# Reading a nanobody interface on a RelE/ParE-family toxin

The target is a type II toxin-antitoxin system toxin of the RelE/ParE family, from Planctomycetia. The sequence may be one domain of it.

Target: MKYEVVLSLEAVEDVLRITITSQAKAEVVKAAKQIQEALCDDPAGAGEHLSEGLYFIDREPLRGFYTIDKDEMTVEIVQVKLV

The binder is a nanobody, numbered here sequentially along the chain shown, not by an antibody scheme.

Starting binder: DVQLVESGGGLVQAGGSLRVSCAASGRTDDIYVMGWFRQAPGKEREFVAAIRWIDGTTYYADSVKGRFTISRDSAKNTVYLQMNSLKPEDTAVYYCAAIELNFRRGVDRPRTYMYWGQGTQVTVSS

Structure prediction before any mutation:
């Protein structure tokens, strides 16, 4: 009944790049985990619709951009930025 | 936050078997992918095997398929690499790696992993 939340390779690299440059590395990793956890139940409701099937969600200091595949019950985080 | 310690390396004759282990400690409930890499002297670190924690999906380098098996014991937060039919070219330092992000592509890339062990030496004599 839950969505599987998966990061694309680019999103993984985004998180790692942000982590490497951060003075608060643990907080970056924690935020990435919180984003993954927040999208498991109701990903359309948890974040905000941006355009054409693209959503975003904030967990400070990160913004995750994601798509939802209802047929596969999968959320893909396609990009992560610092906010 | 996560520490990885490899063990079980040693000297073994070609054709033999060896099992190496990687024990994770710290905040291990958050680990999503664990993998094994190896590095021979003068060579780049290369992918050996990985396992996704959520569904147990395994990945193997072509050079070890059919000979090596990655597995896990979630009760002990430990991943294992069973190495059978060992060859001299399997000689290397074997490193355990882990990441707290769930992903399916790029498990064979060292750059996707956040935590690394110190390595355990495996030597296969002819």
């Amino acid at each position: 009944m839950k969505y599987e939340v998966v990061l694309s390779l680019e999103a993984v690299e985004d998180v790692l790049r942000i982590t490497i440059t951060s003075q608060a590395k643990a907080e970056v990793v924690k935020a990435a985990k919180q984003i993954q956890e927040a999208l498991c139940d109701d990903p359309a409701g948890a974040g905000e619709h941006l355009s054409e099937g693209l959503y975003f969600i904030d967990r400070e200091p990160l913004r995750g951009f994601y798509t939802i595949d209802k047929d596969e019950m999968t959320v893909e985080i396609v990009q992560v930025k610092l906010v | 936050d996560v520490q990885l310690v490899e063990s079980g390396g040693g000297l073994v004759q070609a054709g033999g078997s060896l099992r190496v282990s990687c024990a994770a400690s710290g905040r291990t409930d958050d680990i999503y992918v664990m993998g094994w890499f190896r590095q021979a002297p003068g060579k780049e670190r290369e992918f050996v095997a990985a396992i996704r924690w959520i569904d147990g999906t395994t990945y193997y380098a072509d050079s070890v398929k059919g000979r090596f098996t990655i597995s896990r014991d979630s009760a002990k937060n430990t991943v294992y690499l069973q190495m059978n039919s060992l060859k001299p070219e399997d000689t290397a330092v074997y490193y355990c790696a882990a990441i707290e992000l769930n992903f399916r592509r790029g498990v064979d890339r060292p750059r996707t992993y956040m935590y690394w062990g110190q390595g355990t030496q495996v030597t296969v004599s002819s």

The site combines two helices with the edge of a strand. On the target, V5, V6 and L7 lie in the strand, V12, V15 and L16 on one helix, and V29 and A32 on another, giving a largely greasy surface. Charged and polar residues surround it: E4, E13, E37 and E76 are acidic, K33 is basic, and Q36 is polar. The binder reaches this surface mostly with its long CDR3 loop, helped by CDR1 and CDR2.

Structures and outcomes alike are computed, not measured: each verdict reflects how a structure prediction model scores the interface of that variant. Each step below starts from the best design so far.

## N102F

N102 sits in the middle of CDR3. Its side chain hydrogen-bonds to the target's E4 and to the backbone of V5, while its own backbone bonds to L7 and Q36. What happens if a large, greasy phenylalanine takes its place?

The substitution is strongly disfavored by the calculation, and the starting design stays the best so far. The model no longer offers a placement it trusts, so there are no new contacts to read. A likely reason is that phenylalanine cannot make the side-chain hydrogen bonds that asparagine makes.

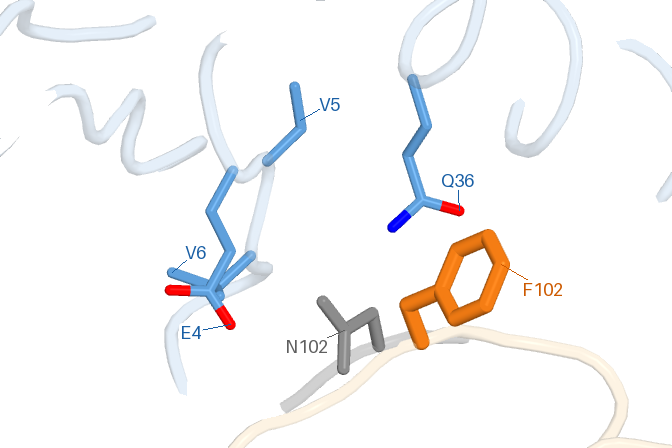
N102F, with the old side chain in gray, the new one in orange and the target's E4, V5, V6 and Q36 in blue. Only one of the repeated predictions is pictured each time, with dashes for its possible hydrogen bonds; the description keeps to bonds found in a majority of the models.

## E100W, L101N, N102I, R111S

Four CDR3 residues change together. E100 rests against the target's V29, L101 sits among L7, V12 and V15, N102 holds its hydrogen bonds to the strand, and R111 is only loosely near L16. Can the loop absorb a swap of polar for greasy at 100 and 102, and the reverse at 101?

By the score, the variant is far inferior, and nothing is carried forward. Again the predicted placement is unreliable. N101 puts a polar group where the target is greasy, and I102 gives up side-chain hydrogen bonds; either could contribute, but the step cannot separate them.

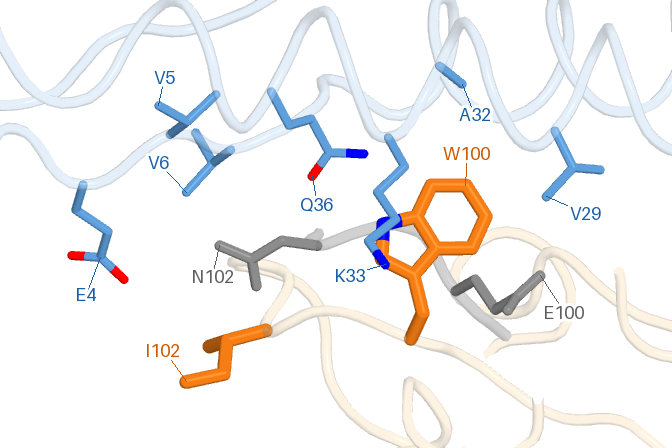
N102I and E100W beside the target's E4, V5, V6, V29, A32, K33 and Q36.

## L101F

Now L101 changes alone. This leucine fills a greasy spot between L7, V12 and V15 of the target. Would a larger, aromatic side chain fill it better?

Predicted binding is weaker, and L101 stays. F101 still touches L7 and V15, and it gains A32 and K33 while giving up V12. Nearby, Y32 in CDR1 picks up Q36, but I99 loses L16. The contacts alone do not clearly explain the result, since the new ring is well occupied.

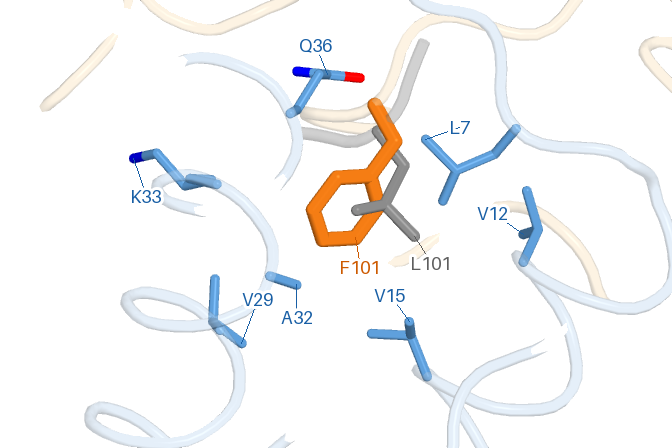
L101F among the target's L7, V12, V15, V29, A32, K33 and Q36.

## R104S

R104, further along CDR3, forms a salt bridge with the target's E4 and lies against V6. Can a small, uncharged serine replace it?

This substitution is predicted to diminish binding severely, and R104 is kept. No dependable pose remains. The loss of a positive charge facing an acidic residue is a plausible cause, at least in this version of the loop.

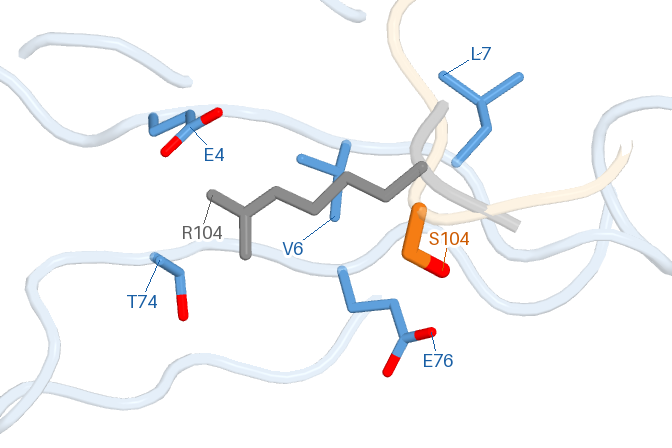
R104S near the target's E4, V6, L7, T74 and E76.

## L101F, F103I

L101F returns, this time with a partner. F103, two residues along, rests on the target's V12, and it becomes the smaller isoleucine. Does the company change the fate of F101?

The pair is favored by the calculation, and both substitutions are carried forward. F101 reaches L7, V15, A32 and K33, just as it did alone, while I103 now meets L7. Y32 also hydrogen-bonds to Q36, and the backbone of E100 bonds to K33. Because L101F alone scored worse than leucine, F103I makes the difference once F101 is present. Perhaps two bulky rings so close together are hard to accommodate, and isoleucine relieves the crowding while staying greasy.

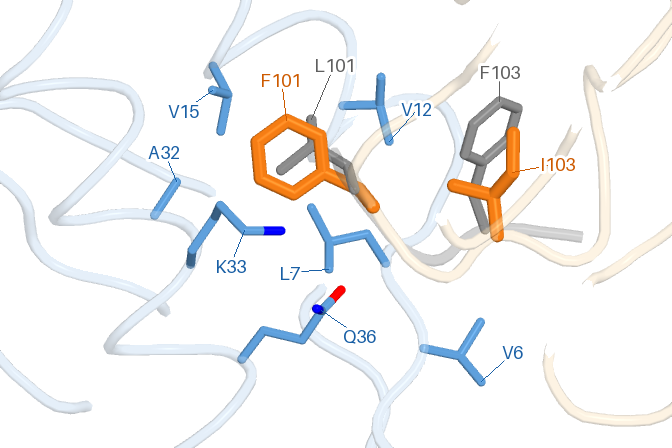
L101F and F103I with the target's V6, L7, V12, V15, A32, K33 and Q36.

## R27S, Y32Q, F101N, R111H

The best design so far now carries F101 and I103. In this step, R27 and R111 have only loose contact with the target, near K33 and L16. Y32 stacks against Q36 and hydrogen-bonds to it, and F101 holds its greasy pocket. How much do the two aromatic residues matter when both become polar?

The combination is expected to hurt badly, and it is dropped. The model loses its confident placement. Polar N101 suits the greasy surroundings poorly, which is a reasonable suspect, though four changes at once leave the blame shared.

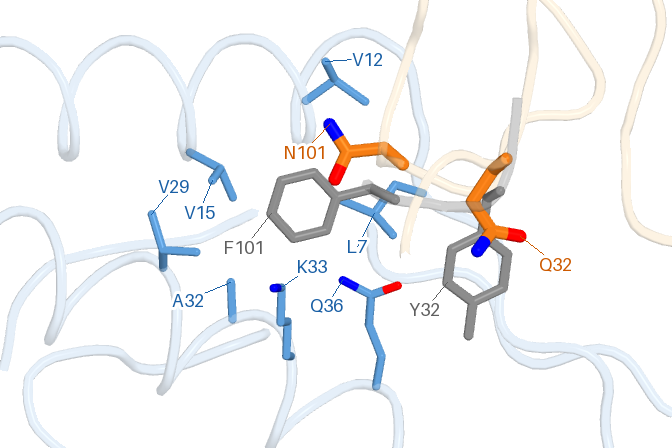
F101N and Y32Q around the target's L7, V12, V15, V29, A32, K33 and Q36.

## R52N, G106D

R52 in CDR2 makes a salt bridge with the target's E4. G106, in CDR3, comes only loosely near L9. What follows when the first loses its charge and the second gains one?

The variant is inferior by the score, so R52 and G106 remain. N52 finds no lasting partner, while D106 and T112 both settle against L9. One possible reason is that a charged aspartate is a poor match for greasy L9, but the step does not isolate either substitution.

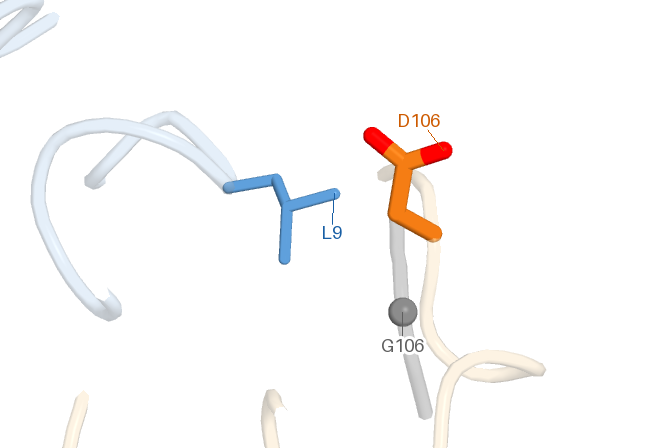
G106D beside the target's L9.

## D30W, Y32N

In CDR1, D30 pairs its negative charge with the target's K33 and also bonds to it through its backbone. Y32 stacks on Q36 and hydrogen-bonds to it. Could W30 make up in size for what it lacks in charge, with a small N32 alongside?

The calculation disfavors the pair, and both original residues stay. W30 still lies against K33, but without the salt bridge, and N32 has only slight contact with K33 and none with Q36. Losing the charge pairing and the aromatic contact probably both count, in proportions this step cannot show.

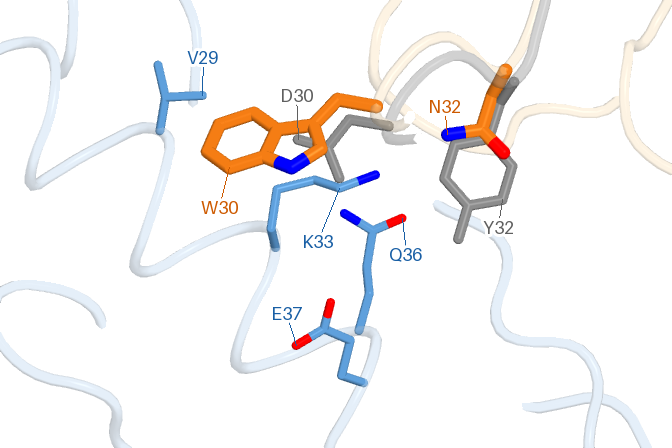
D30W and Y32N near the target's V29, K33, Q36 and E37.

## I99L, R104S, R105S, T112I

R104S comes back, now in a loop with F101 and I103, and with three other substitutions. R104 still pairs with the target's E4 and touches V6. I99 has no steady contact, while R105 and T112 are only loosely placed near L9, and T112 near L16 as well. Does serine at 104 fare any differently here?

The set of four is predicted to boost binding, and all of it is carried forward. S104 keeps V6 and gains hydrogen bonds to L7, through backbone and side chain, and to E76. I112 rests on V12, and E100 forms a salt bridge with K33. A small polar residue seems able to bond with the strand here, but the gain belongs to the group, and the earlier failure of R104S shows that its surroundings matter.

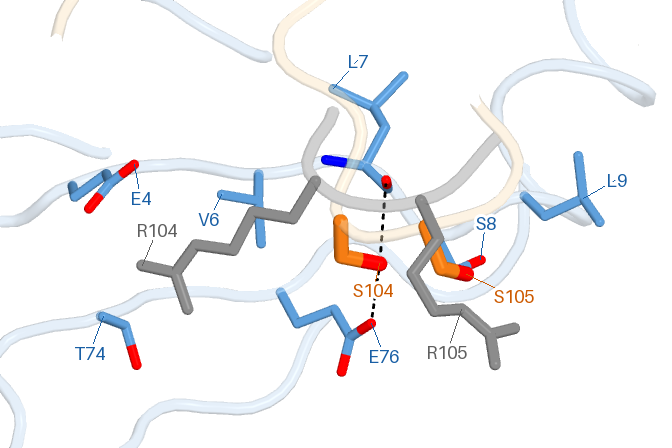
R104S and R105S near the target's E4, V6, L7, S8, L9, T74 and E76.

## D55S

D55 in CDR2 has no steady contact in the best design so far, though in the starting design its negative charge lay near the target's E4. Does anything change if it becomes a neutral serine?

Predicted binding is stronger, and S55 is carried forward. Yet S55 touches nothing steadily either, and R52 loses its salt bridge with E4. The contacts do not explain the gain. Removing a negative charge from the neighborhood of an acidic residue may help, but that is only a guess.

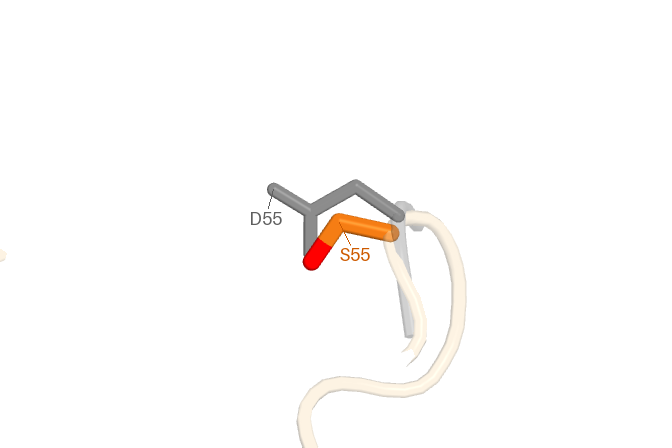
D55S, with no target residue close enough to be drawn.

## S105P

S105 hovers near the target's L9 without firm contact. Its neighbor S104 does more, bonding to L7 and E76. What does a proline at 105 do to the pair?

It is expected to hurt, and S105 stays. P105 is as loosely placed as the serine was, but S104 loses its side-chain bonds to the backbone of L7 and to E76. Proline is rigid, so it may hold the loop in a shape that suits S104 less well.

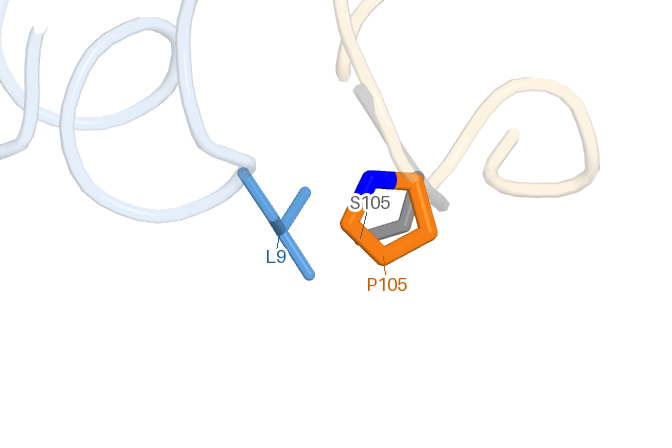
S105P beside the target's L9.

## N102M, S105A

N102 is tried again, as methionine, which is greasy but flexible. It still bonds to E4 and to the backbone of V5 through its side chain, and lies against V6. Loosely placed S105 becomes alanine. Is a slimmer greasy residue tolerated at 102?

By the score, the pair is inferior, and neither change is kept. M102 retains V6 and the backbone bonds to L7 and Q36, but the bonds to E4 and V5 are gone. Their loss fits the result, though S105A may also play a part.

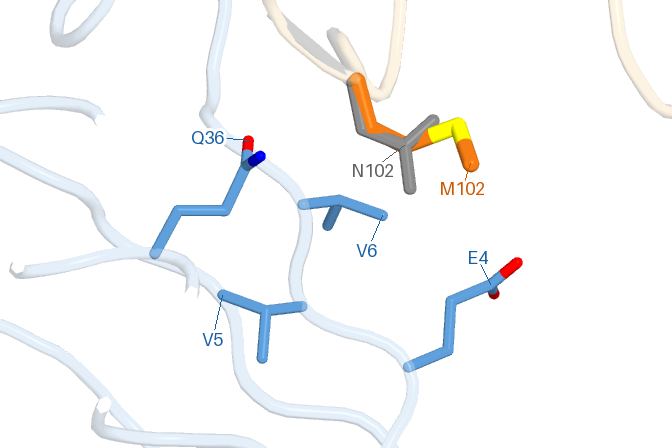
N102M near the target's E4, V5, V6 and Q36.

## N102Y, M114I

Tyrosine at 102 is large, but it does carry a polar group. M114, near the end of CDR3, rests on the target's V29 and becomes isoleucine. Might that polar group stand in for asparagine's?

The calculation disfavors the pair heavily, and N102 and M114 stay. No trustworthy pose emerges. Tyrosine's bulk may not fit where the compact asparagine does, but M114I is not tested apart from it.

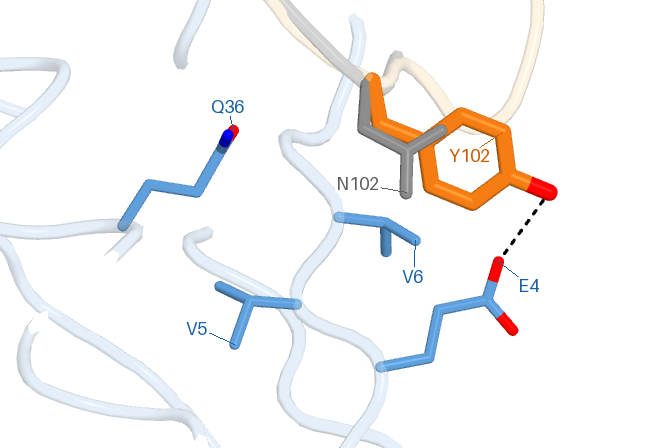
N102Y near the target's E4, V5, V6 and Q36.

## Y32N, F101L

Here F101 reverts to the starting leucine, and Y32, resting on the target's Q36, becomes asparagine. F101 touches L7, V15, A32 and K33. Is leucine good enough in the present loop?

Predicted binding is much weaker, and both aromatic residues remain. L101 returns to L7, V12 and V15, leaving A32 and K33, while N32 has no steady contact. The smaller side chains cover less of the target, which may explain the drop, but the two losses are not separated.

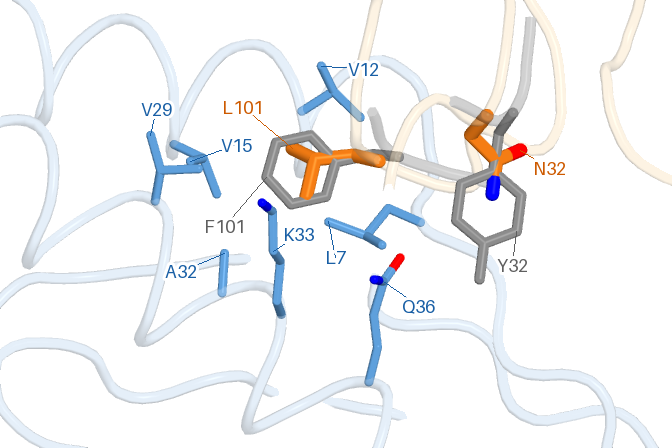
F101L and Y32N around the target's L7, V12, V15, V29, A32, K33 and Q36.

## I103F, S105R

Both positions return to their starting residues. I103 lies against the target's L9 and V12, and S105 has only loose contact with L9. Can the improved loop take back F103 and R105?

The reversal is strongly disfavored, and I103 and S105 are kept. The predicted placement falls apart. Crowding between F103 and F101 is a possible cause, but R105 changes too.

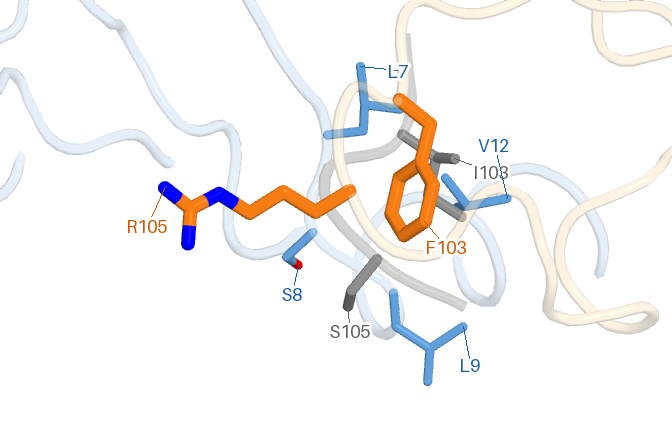
I103F and S105R near the target's L7, S8, L9 and V12.

## I103F

The same phenylalanine now comes alone, with S105 untouched. I103 still sits on L9 and V12. Is F103 enough to undo the interface by itself?

It is: the variant is far inferior by the score, and I103 stays. Again there is no reliable pose. F103 alone is sufficient for a large loss, which fits the idea that a second bulky ring is hard to place near F101.

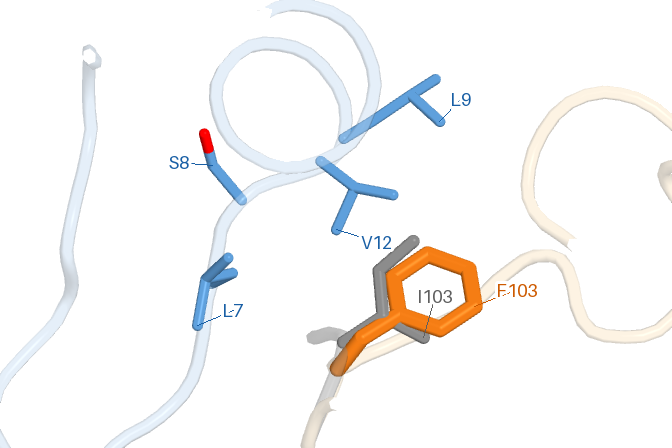
I103F near the target's L7, S8, L9 and V12.

## The design that remains

The overall best is the design reached with D55S. It carries D55S, I99L, L101F, F103I, R104S, R105S and T112I, and its predicted binding is far stronger than that of the starting design.

Final binder: DVQLVESGGGLVQAGGSLRVSCAASGRTDDIYVMGWFRQAPGKEREFVAAIRWISGTTYYADSVKGRFTISRDSAKNTVYLQMNSLKPEDTAVYYCAALEFNISSGVDRPRIYMYWGQGTQVTVSS

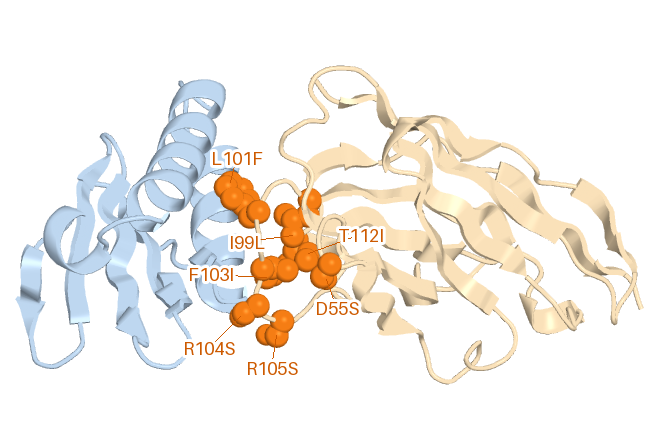
The whole final complex, with the target in pale blue, the binder in pale orange, and the side chains that differ from the start as orange spheres.

## What this target wants from a binder

The predictions favor a CDR3 that lies along the V5 to L7 strand and fills the greasy surface beside it. Position 102 wants asparagine: every replacement tried there, F, I, M or Y, scores worse, though only F was tested alone. Position 101 wants a greasy side chain, and phenylalanine works best when 103 is the smaller isoleucine. With F101 in place, phenylalanine at 103 is best avoided.

Position 104 depends on its surroundings. Arginine suits the starting loop, where it faces E4, while serine works in the reshaped loop by bonding to L7 and E76. Next to it, proline at 105 is unfavorable.

In CDR1, an acidic residue at 30 suits K33 and an aromatic one at 32 suits Q36. Variants that lose these contacts score worse, but always alongside other changes. At 55, serine is favored over aspartate for reasons the contacts do not reveal. Whether any of these designs really binds is unknown.